Engineer: The site on our target, a bacterial ATPase AAA-type core domain-containing protein, mixes hydrophobic side chains from helices and strands with charged groups and an exposed stretch of backbone. A nanobody has to cover the greasy surface while accommodating those polar groups.

The target sequence: MFSNRFGKKAIYLLDEPEAALSPARQLAFLQIIKELEQEAQFIIATHSPILLGYPHAQIIDFDARPIRETRYEDTMHYIITRRFLENRSKMLQELFDEGDE

The starting nanobody: EVQLLESGGGEVQPGGSLRLSCAASGFKARIVEMSWYRQAPGKQREWVSTIFPFVPDSYAESVKGRFTISRDNAKNTLYLQMSSLRAEDTAVYYCAAVTLEIRPGGKSTIVFDTYWGQGTLVTVKP

Structure prediction before any mutation:
């Protein structure tokens, strides 16, 4: 199909870019994607709950059998990170088998 | 040519105020952080404050409540409003900017560069 025959898109392939990015820089990274997305396609392998949250991103779960598209809120990255941040002390107690008796 | 140019330094009495400026020009990559650092005579350069676009600004404990960082995006200028100045604040103050670029290729890469200004001297008189 040649619907963009006279336009060119760059393709950016990024493998775990969050490894080099603080959380604040991950937000700046999303801004850069937004600026470039009209002229580029981004394919990003990531475990970051921040990067996975890019609006309208297609998320493919390669750990699923069969491999499937998933919603951001259904990713283990979102679920676990949200739970940890909301309930850090309690979750750590459970993880380390420590509790109030 | 990329340039960070600080100004606004000078001599001030204890308890006084100064406003530092840092004009950024010539940048082609996106600036993702701007910071103030300072270096007192005989000491290592220390971090003072960082401004981020979407999160709360951050400050070294020694300056919290006395210094305010800000940025005028239209003028591409970073500011440091300093109040309640003390002798320990005497230092050369440096502006720093970090850029982030995504370079295409067989595997795209993230590139950071850090840029420094020449510094502006702040002297708090005895």
């Amino acid at each position: 199909m040649f619907s963009n025959r006279f336009g060119k898109k760059a393709i950016y392939l990024l493998d775990e870019p969050e490894a080099a990015l603080s959380p604040a820089r991950q937000l700046a990274f999303l801004q850069i994607i937004k600026e470039l997305e009209q002229e580029a396609q981004f394919i990003i392998a990531t475990h970051s709950p921040i990067l996975l949250g890019y609006p309208h991103a297609q998320i493919i779960d390669f750990d699923a059998r069969p491999i499937r598209e998933t919603r951001y809120e259904d990713t283990m990255h979102y679920i676990i990170t949200r739970r940890f941040l909301e309930n850090r002390s309690k979750m750590l107690q459970e993880l380390f088998d420590e509790g109030d008796e | 040519e990329v340039q960070l140019l600080e100004s606004g330094g000078g001599e001030v009495q204890p308890g006084g105020s100064l406003r530092l400026s840092c004009a950024a020009s010539g940048f082609k990559a996106r600036i993702v952080e701007m910071s103030w650092y300072r270096q007192a005579p005989g000491k290592q350069r220390e971090w003072v404050s960082t401004i981020f676009p979407f999160v709360p600004d951050s400050y070294a404990e020694s300056v919290k409540g006395r210094f305010t960082i800000s940025r005028d995006n239209a003028k591409n200028t970073l500011y440091l409003q300093m109040s309640s100045l003390r002798a320990e604040d005497t230092a050369v103050y440096y502006c720093a900017a970090v850029t982030l670029e995504i370079r295409p290729g067989g595997k795209s890469t993230i590139v950071f560069d850090t840029y420094w200004g020449q510094g502006t001297l702040v002297t708090v008189k005895p």

Analyst: The structures and the outcomes at their interface are all computed predictions, not measurements. At the start, the binder's CDR1 and CDR2 meet the helical face from target Ala24 to Glu35. CDR3 covers target Tyr12, Leu14, Leu21, Phe29 and Ile32, and pairs with the backbone of target Leu13. Numbering is sequential along each chain.

Engineer: With that design as the reference, what does Arg30Ile+Ile102Thr do?

Analyst: It scores below the reference. Binder Arg30 originally hydrogen-bonds to target Gln31 and forms a salt bridge with target Glu35, while binder Ile102 sits among target Tyr12, Leu14, Phe29 and Ile32. Losing the charge or putting a hydroxyl in that hydrophobic patch could hurt, but the mutant cannot be placed reliably.

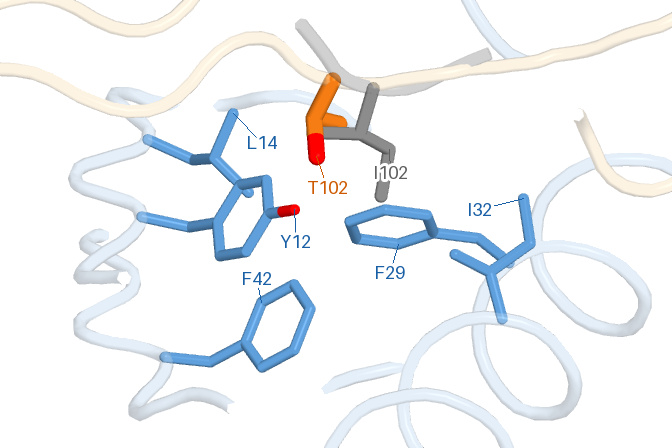
Ile102Thr, with the old side chain in gray, the new in orange, and target Tyr12, Leu14, Phe29 and Ile32 in blue. Each close-up shows one of several predicted models, with close polar atoms joined by dashes; the text counts only contacts that most of the models share.

Engineer: What about Val55Met+Ile102Phe?

Analyst: That is predicted to be neutral, so the reference stays. The larger ring at binder 102 trades target Ile32 for Leu36 and Phe42, and Met55 in CDR2 finds no lasting partner. Binder Arg30, Phe52 and Phe54 lose some helix packing, which may offset the ring's longer reach.

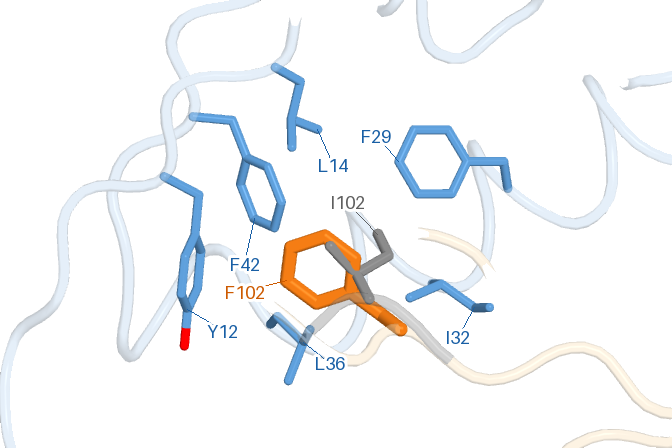
Ile102Phe among target Tyr12, Leu14, Phe29, Leu36 and Phe42.

Engineer: And Arg30Pro+Lys107Arg?

Analyst: It scores level with the reference. Pro30 in CDR1 touches target Ile32 but gives up the polar links to Gln31 and Glu35. In CDR3, Arg107 preserves lysine's salt bridge to target Asp15 and adds packing there. The charge at binder 30 thus seems dispensable, at least in this pairing.

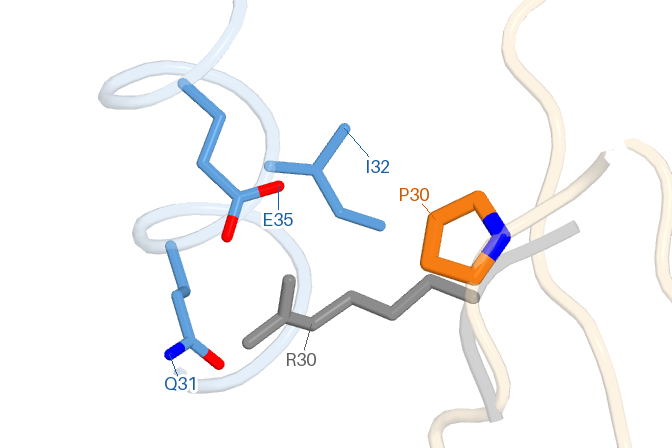
Arg30Pro beside target Gln31, Ile32 and Glu35.

Engineer: How does Lys107Arg+Ile110Val fare?

Analyst: The prediction is neutral. Binder Arg107 again pairs with target Asp15. Val110 in CDR3, a carbon smaller than isoleucine, keeps target Pro17 and Phe29 but loses Leu21. Both substitutions preserve side-chain character, which probably explains the tolerance.

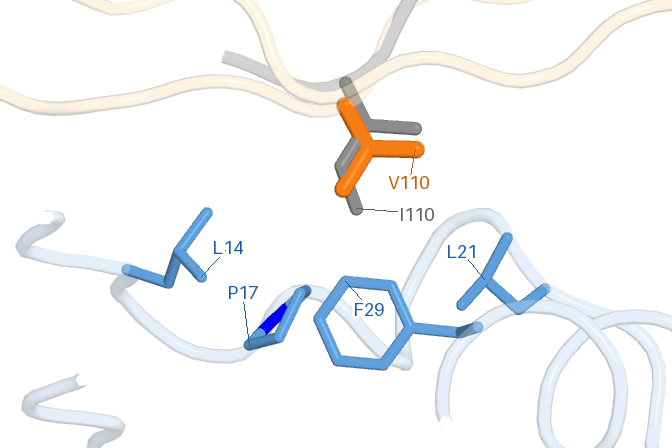
Ile110Val with target Pro17, Leu21 and Phe29.

Engineer: What happens with Leu100Glu+Ser108Tyr?

Analyst: This mutant is predicted to be deleterious. In the reference CDR3, Leu100 rests on target Ile32, and Ser108 lies against target Tyr12 and Leu14 while hydrogen-bonding to the Leu13 backbone. Tyrosine might crowd that strand pairing, or glutamate might be costly to bury. With no dependable model of the bound mutant, the cause stays open.

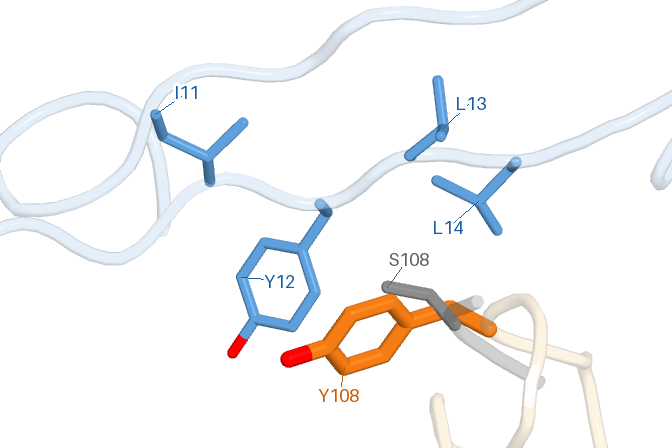
Ser108Tyr alongside target Tyr12, Leu13 and Leu14.

Engineer: And Arg103Thr+Phe112Asn?

Analyst: It scores about the same as the reference. Binder 103 only grazes target Tyr12 either way. Asn112 in CDR3 swaps the ring's packing on target Ala20, Leu21 and Arg25 for a hydrogen bond to the Ala20 backbone, and binder Lys107 loses its salt bridge. Perhaps in compensation, binder Leu100 gains target Leu21 and Phe29, and binder Gly105 bonds to the backbone of target Ile11.

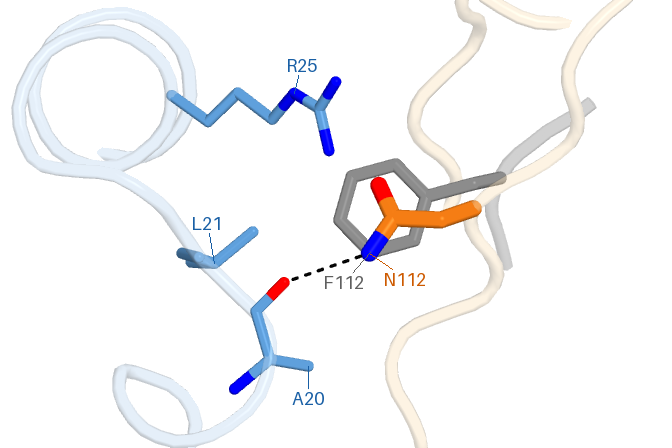
Phe112Asn near target Ala20, Leu21 and Arg25.

Engineer: What does Leu100Ile+Ser108Asp give?

Analyst: A neutral result. Binder Ile100 still meets target Ile32, and binder Asp108 retains serine's hydrogen bonds to target Leu13, though nearby CDR3 packing shifts. The strand pairing apparently accepts another small polar side chain.

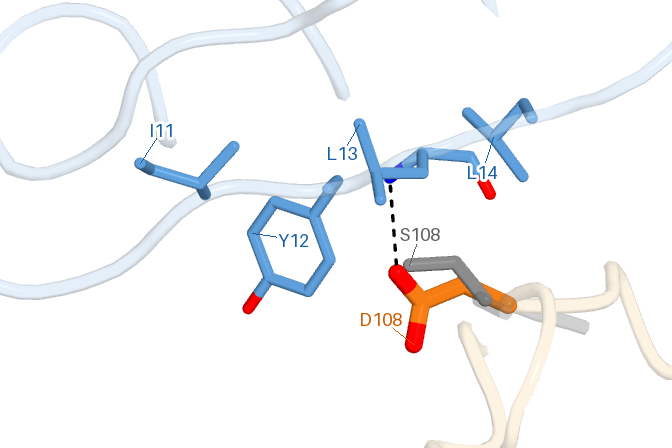
Ser108Asp next to target Tyr12, Leu13 and Leu14.

Engineer: How about Ile102Leu+Phe112Lys?

Analyst: It scores on a par with the reference. Binder Leu102 keeps target Tyr12 and Leu14, exchanging Phe29 and Ile32 for Phe42. Binder Lys112 loses target Ala20 and Leu21 and lies against the like-charged Arg25. That looks unfavorable, but binder Leu100 picks up target Leu21, possibly softening the loss.

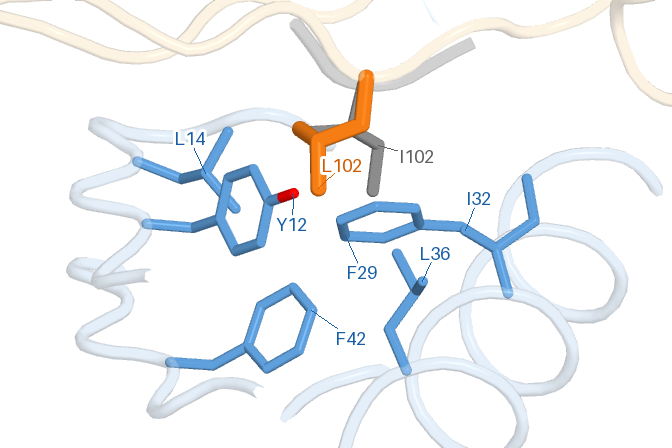
Ile102Leu amid target Tyr12, Leu14, Phe29, Ile32 and Phe42.

Engineer: And Val98Glu+Arg103Tyr?

Analyst: This pair is predicted to be neutral. Glu98 in CDR3 makes a salt bridge to target Arg25, which valine hardly reaches, while binder Tyr103 stays peripheral. Among other shifts, binder Lys107 loses target Asp15 and binder Ile110 loses target Leu21 and Phe29, so gains and losses may cancel.

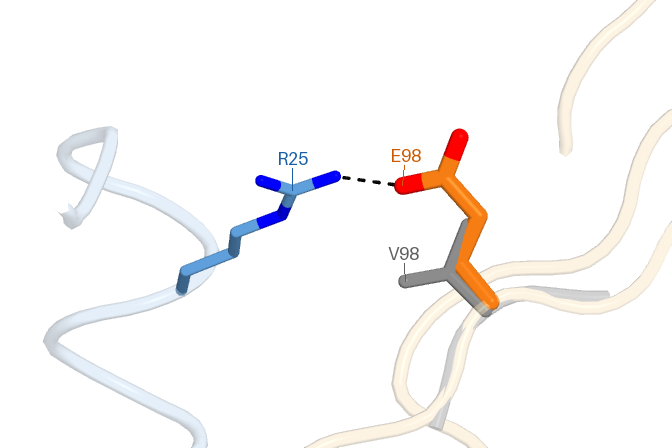
Val98Glu with target Arg25.

Engineer: What comes of Phe54Leu+Ile102Leu?

Analyst: No appreciable change, so the starting design remains the reference. In CDR2, Leu54 loses the ring's contacts with target Leu27 and Gln31, while binder Leu102 stays in the hydrophobic patch, reaching target Phe42 instead of Ile32. This suggests that the ring at 54 contributes little overall.

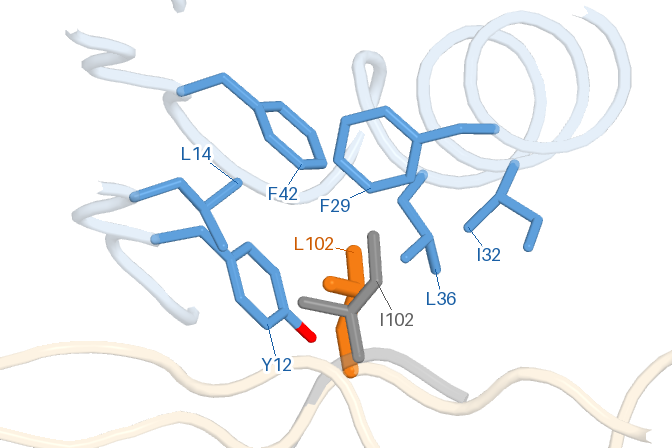
Ile102Leu with target Tyr12, Leu14, Phe29 and Phe42.

Engineer: What about Pro53Ser+Phe54Ala?

Analyst: It scores above the reference and replaces it. Where proline scarcely meets target Gln31, binder Ser53 hydrogen-bonds to it through both backbone and side chain. Binder Ala54 still touches target Leu27, and binder Val55 settles on target Ala24. Serine offers a hydroxyl and a backbone NH that proline lacks, and removing the ring may let CDR2 sit closer, though neither substitution is tested alone.

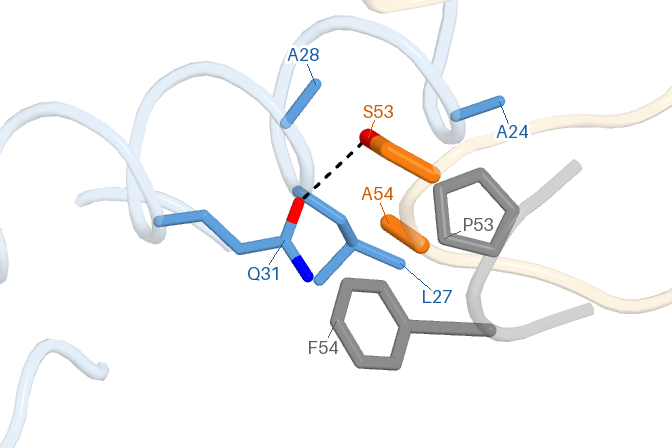
Pro53Ser+Phe54Ala facing target Ala24, Leu27 and Gln31.

Engineer: On that new reference, what does Glu33Asp+Val98Glu do?

Analyst: It is predicted to be deleterious. Both new side chains form salt bridges with target Arg25, but the shorter Asp33 in CDR1 loses glutamate's packing against it. Binder Ser53 also loses its backbone hydrogen bond to target Gln31. The fit around this arginine may matter more than added charge.

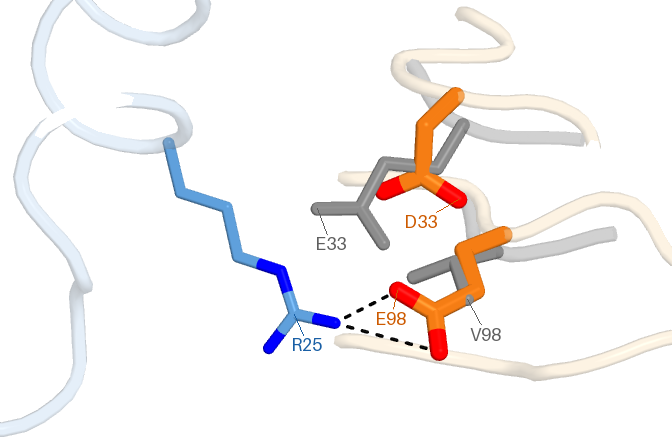
Glu33Asp+Val98Glu around target Arg25.

Engineer: And Ile110Val+Phe112Leu?

Analyst: Predicted to be beneficial, this mutant becomes the reference. Binder Val110 lets go of target Leu14 but holds Pro17, Leu21 and Phe29, and binder Leu112 covers target Leu21 and Arg25 as phenylalanine does. Smaller hydrophobic side chains may fit more comfortably, but the contacts alone don't explain the gain.

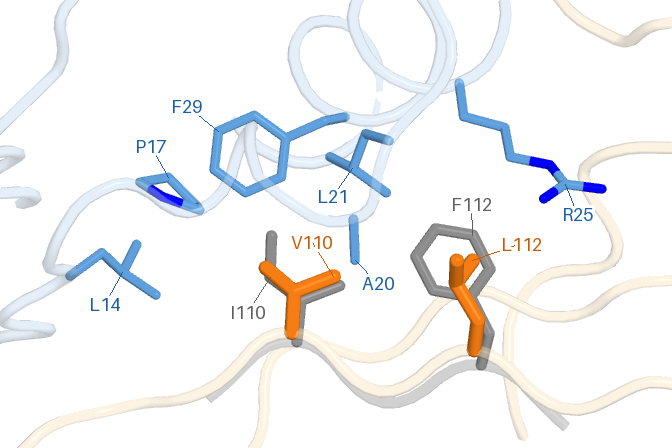
Ile110Val+Phe112Leu with target Pro17, Leu21, Arg25 and Phe29.

Engineer: How does Ala54Ser+Leu100Glu compare?

Analyst: It scores level and is not carried forward. Binder Ser54 keeps target Leu27 and adds a hydrogen bond to the Ala24 backbone. Binder Glu100, like leucine, lies on target Phe29 and Ile32, presumably through its methylene groups. Glutamate is tolerable here, which casts suspicion on Ser108Tyr in the earlier pair, although the background differs.

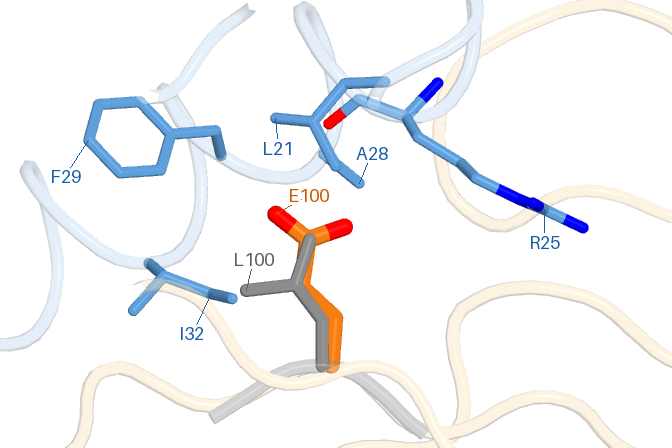
Leu100Glu beside target Phe29 and Ile32.

Engineer: What about Ala54Gly+Ile102Met?

Analyst: That scores far below the reference. Binder Gly54 loses target Leu27, binder Ser53 its backbone bond to target Gln31, and binder Val55 and Glu33 their packing on the helix. Binder Met102 stays in the hydrophobic patch, trading target Leu14 for Phe42. Glycine's flexibility and missing methyl plausibly loosen CDR2, but methionine may share the blame.

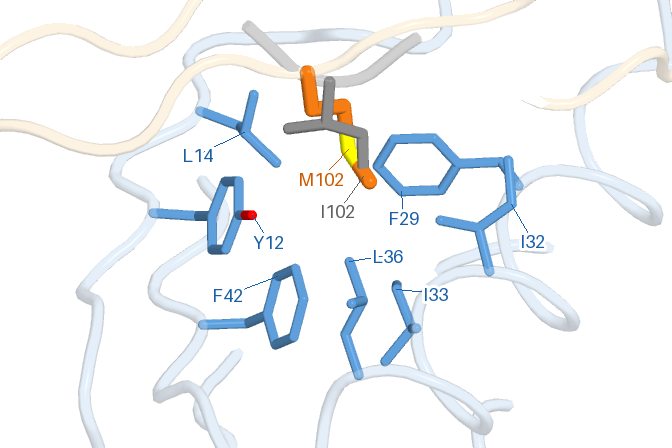
Ile102Met among target Tyr12, Leu14, Phe29, Ile32 and Phe42.

Engineer: And Pro104Ile+Thr109Phe?

Analyst: The effect is predicted to be neutral, and the reference stands. In CDR3, Ile104 keeps target Tyr12 and adds Ala10, while Phe109, like threonine, only brushes target Leu14. Binder Val110 loses target Leu21. Extra hydrophobic bulk probably achieves little when it covers so little new surface.

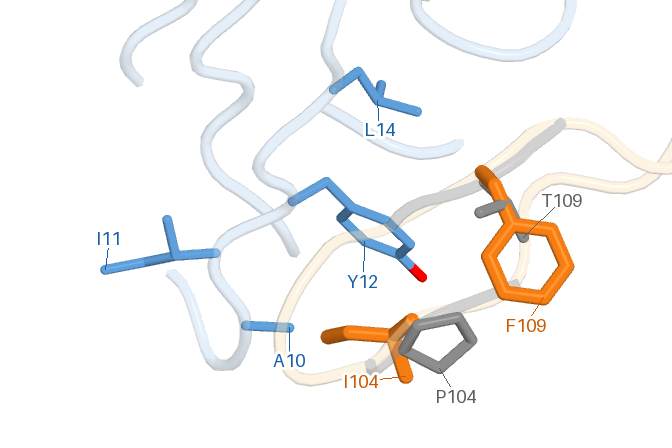
Pro104Ile+Thr109Phe near target Ala10, Tyr12 and Leu14.

Engineer: What does Arg30Leu+Glu33Asp do?

Analyst: It scores below the reference. Binder Leu30 keeps target Ile32 but cannot pair with Glu35. Binder Asp33 holds the salt bridge to target Arg25 without the packing, and binder Ser53 again loses its backbone bond. Both Asp33 mutants decline, whereas the Pro30 mutant is neutral, so the shortened acid is the likelier cause.

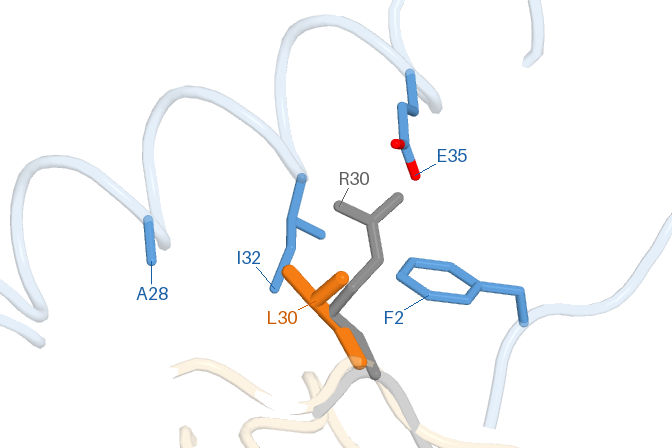
Arg30Leu with target Ala28, Ile32 and Glu35.

Engineer: How about Leu100Met+Lys107Ile?

Analyst: This is predicted to be beneficial, and both substitutions are kept. Binder Met100 retains target Phe29 and Ile32 and extends to Arg25 and Ala28. Binder Ile107 gives up the salt bridge with target Asp15 to rest on Leu13. Flexible methionine may follow the helix surface better, and branched isoleucine suits a strand, but their contributions can't be separated.

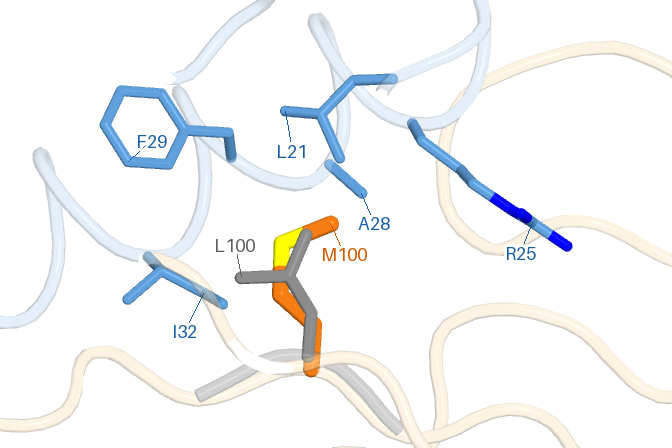
Leu100Met against target Arg25, Ala28, Phe29 and Ile32.

Engineer: Which design comes out best overall?

Analyst: The one carrying Pro53Ser+Phe54Ala+Leu100Met+Lys107Ile+Ile110Val+Phe112Leu. It scores far above the start, with moderate confidence in the predicted interface.

Its sequence: EVQLLESGGGEVQPGGSLRLSCAASGFKARIVEMSWYRQAPGKQREWVSTIFSAVPDSYAESVKGRFTISRDNAKNTLYLQMSSLRAEDTAVYYCAAVTMEIRPGGISTVVLDTYWGQGTLVTVKP

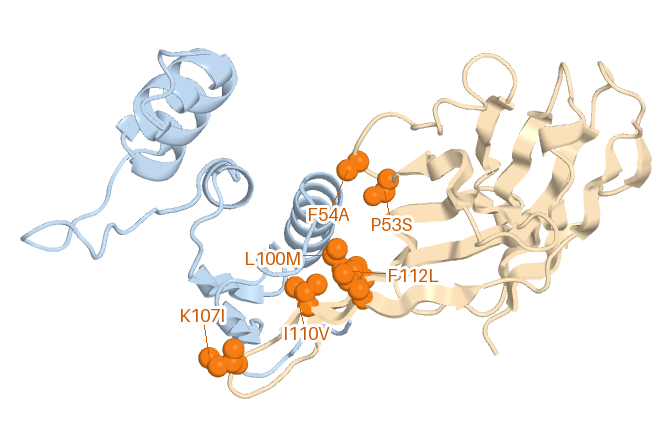
The final complex, with the target pale blue, the binder pale orange and the substituted side chains as orange spheres.

Engineer: So what does this target want from a binder?

Analyst: The predictions favor a largely hydrophobic CDR3 contact face: Met100 along the helix, Ile102 among target Tyr12, Phe29, Ile32 and Phe42, and modestly sized Val110 and Leu112 over target Leu21. At the strand edge, they favor a small residue at binder 108 pairing with the backbone of target Leu13, with Ile107 alongside.

In the other loops, they favor Ser53 bonding to target Gln31, a small side chain at 54 against target Leu27, and full-length Glu33 against target Arg25. Binder Arg30 pairs with target Glu35 but appears replaceable.

The substitutions to treat warily are Glu33Asp, Ala54Gly, Ile102Thr, Ile102Met and Ser108Tyr, though each appears only alongside another change. Neither an extra salt bridge nor more peripheral bulk brings a predicted gain here. The favored binder combines close packing with well-placed hydrogen bonds.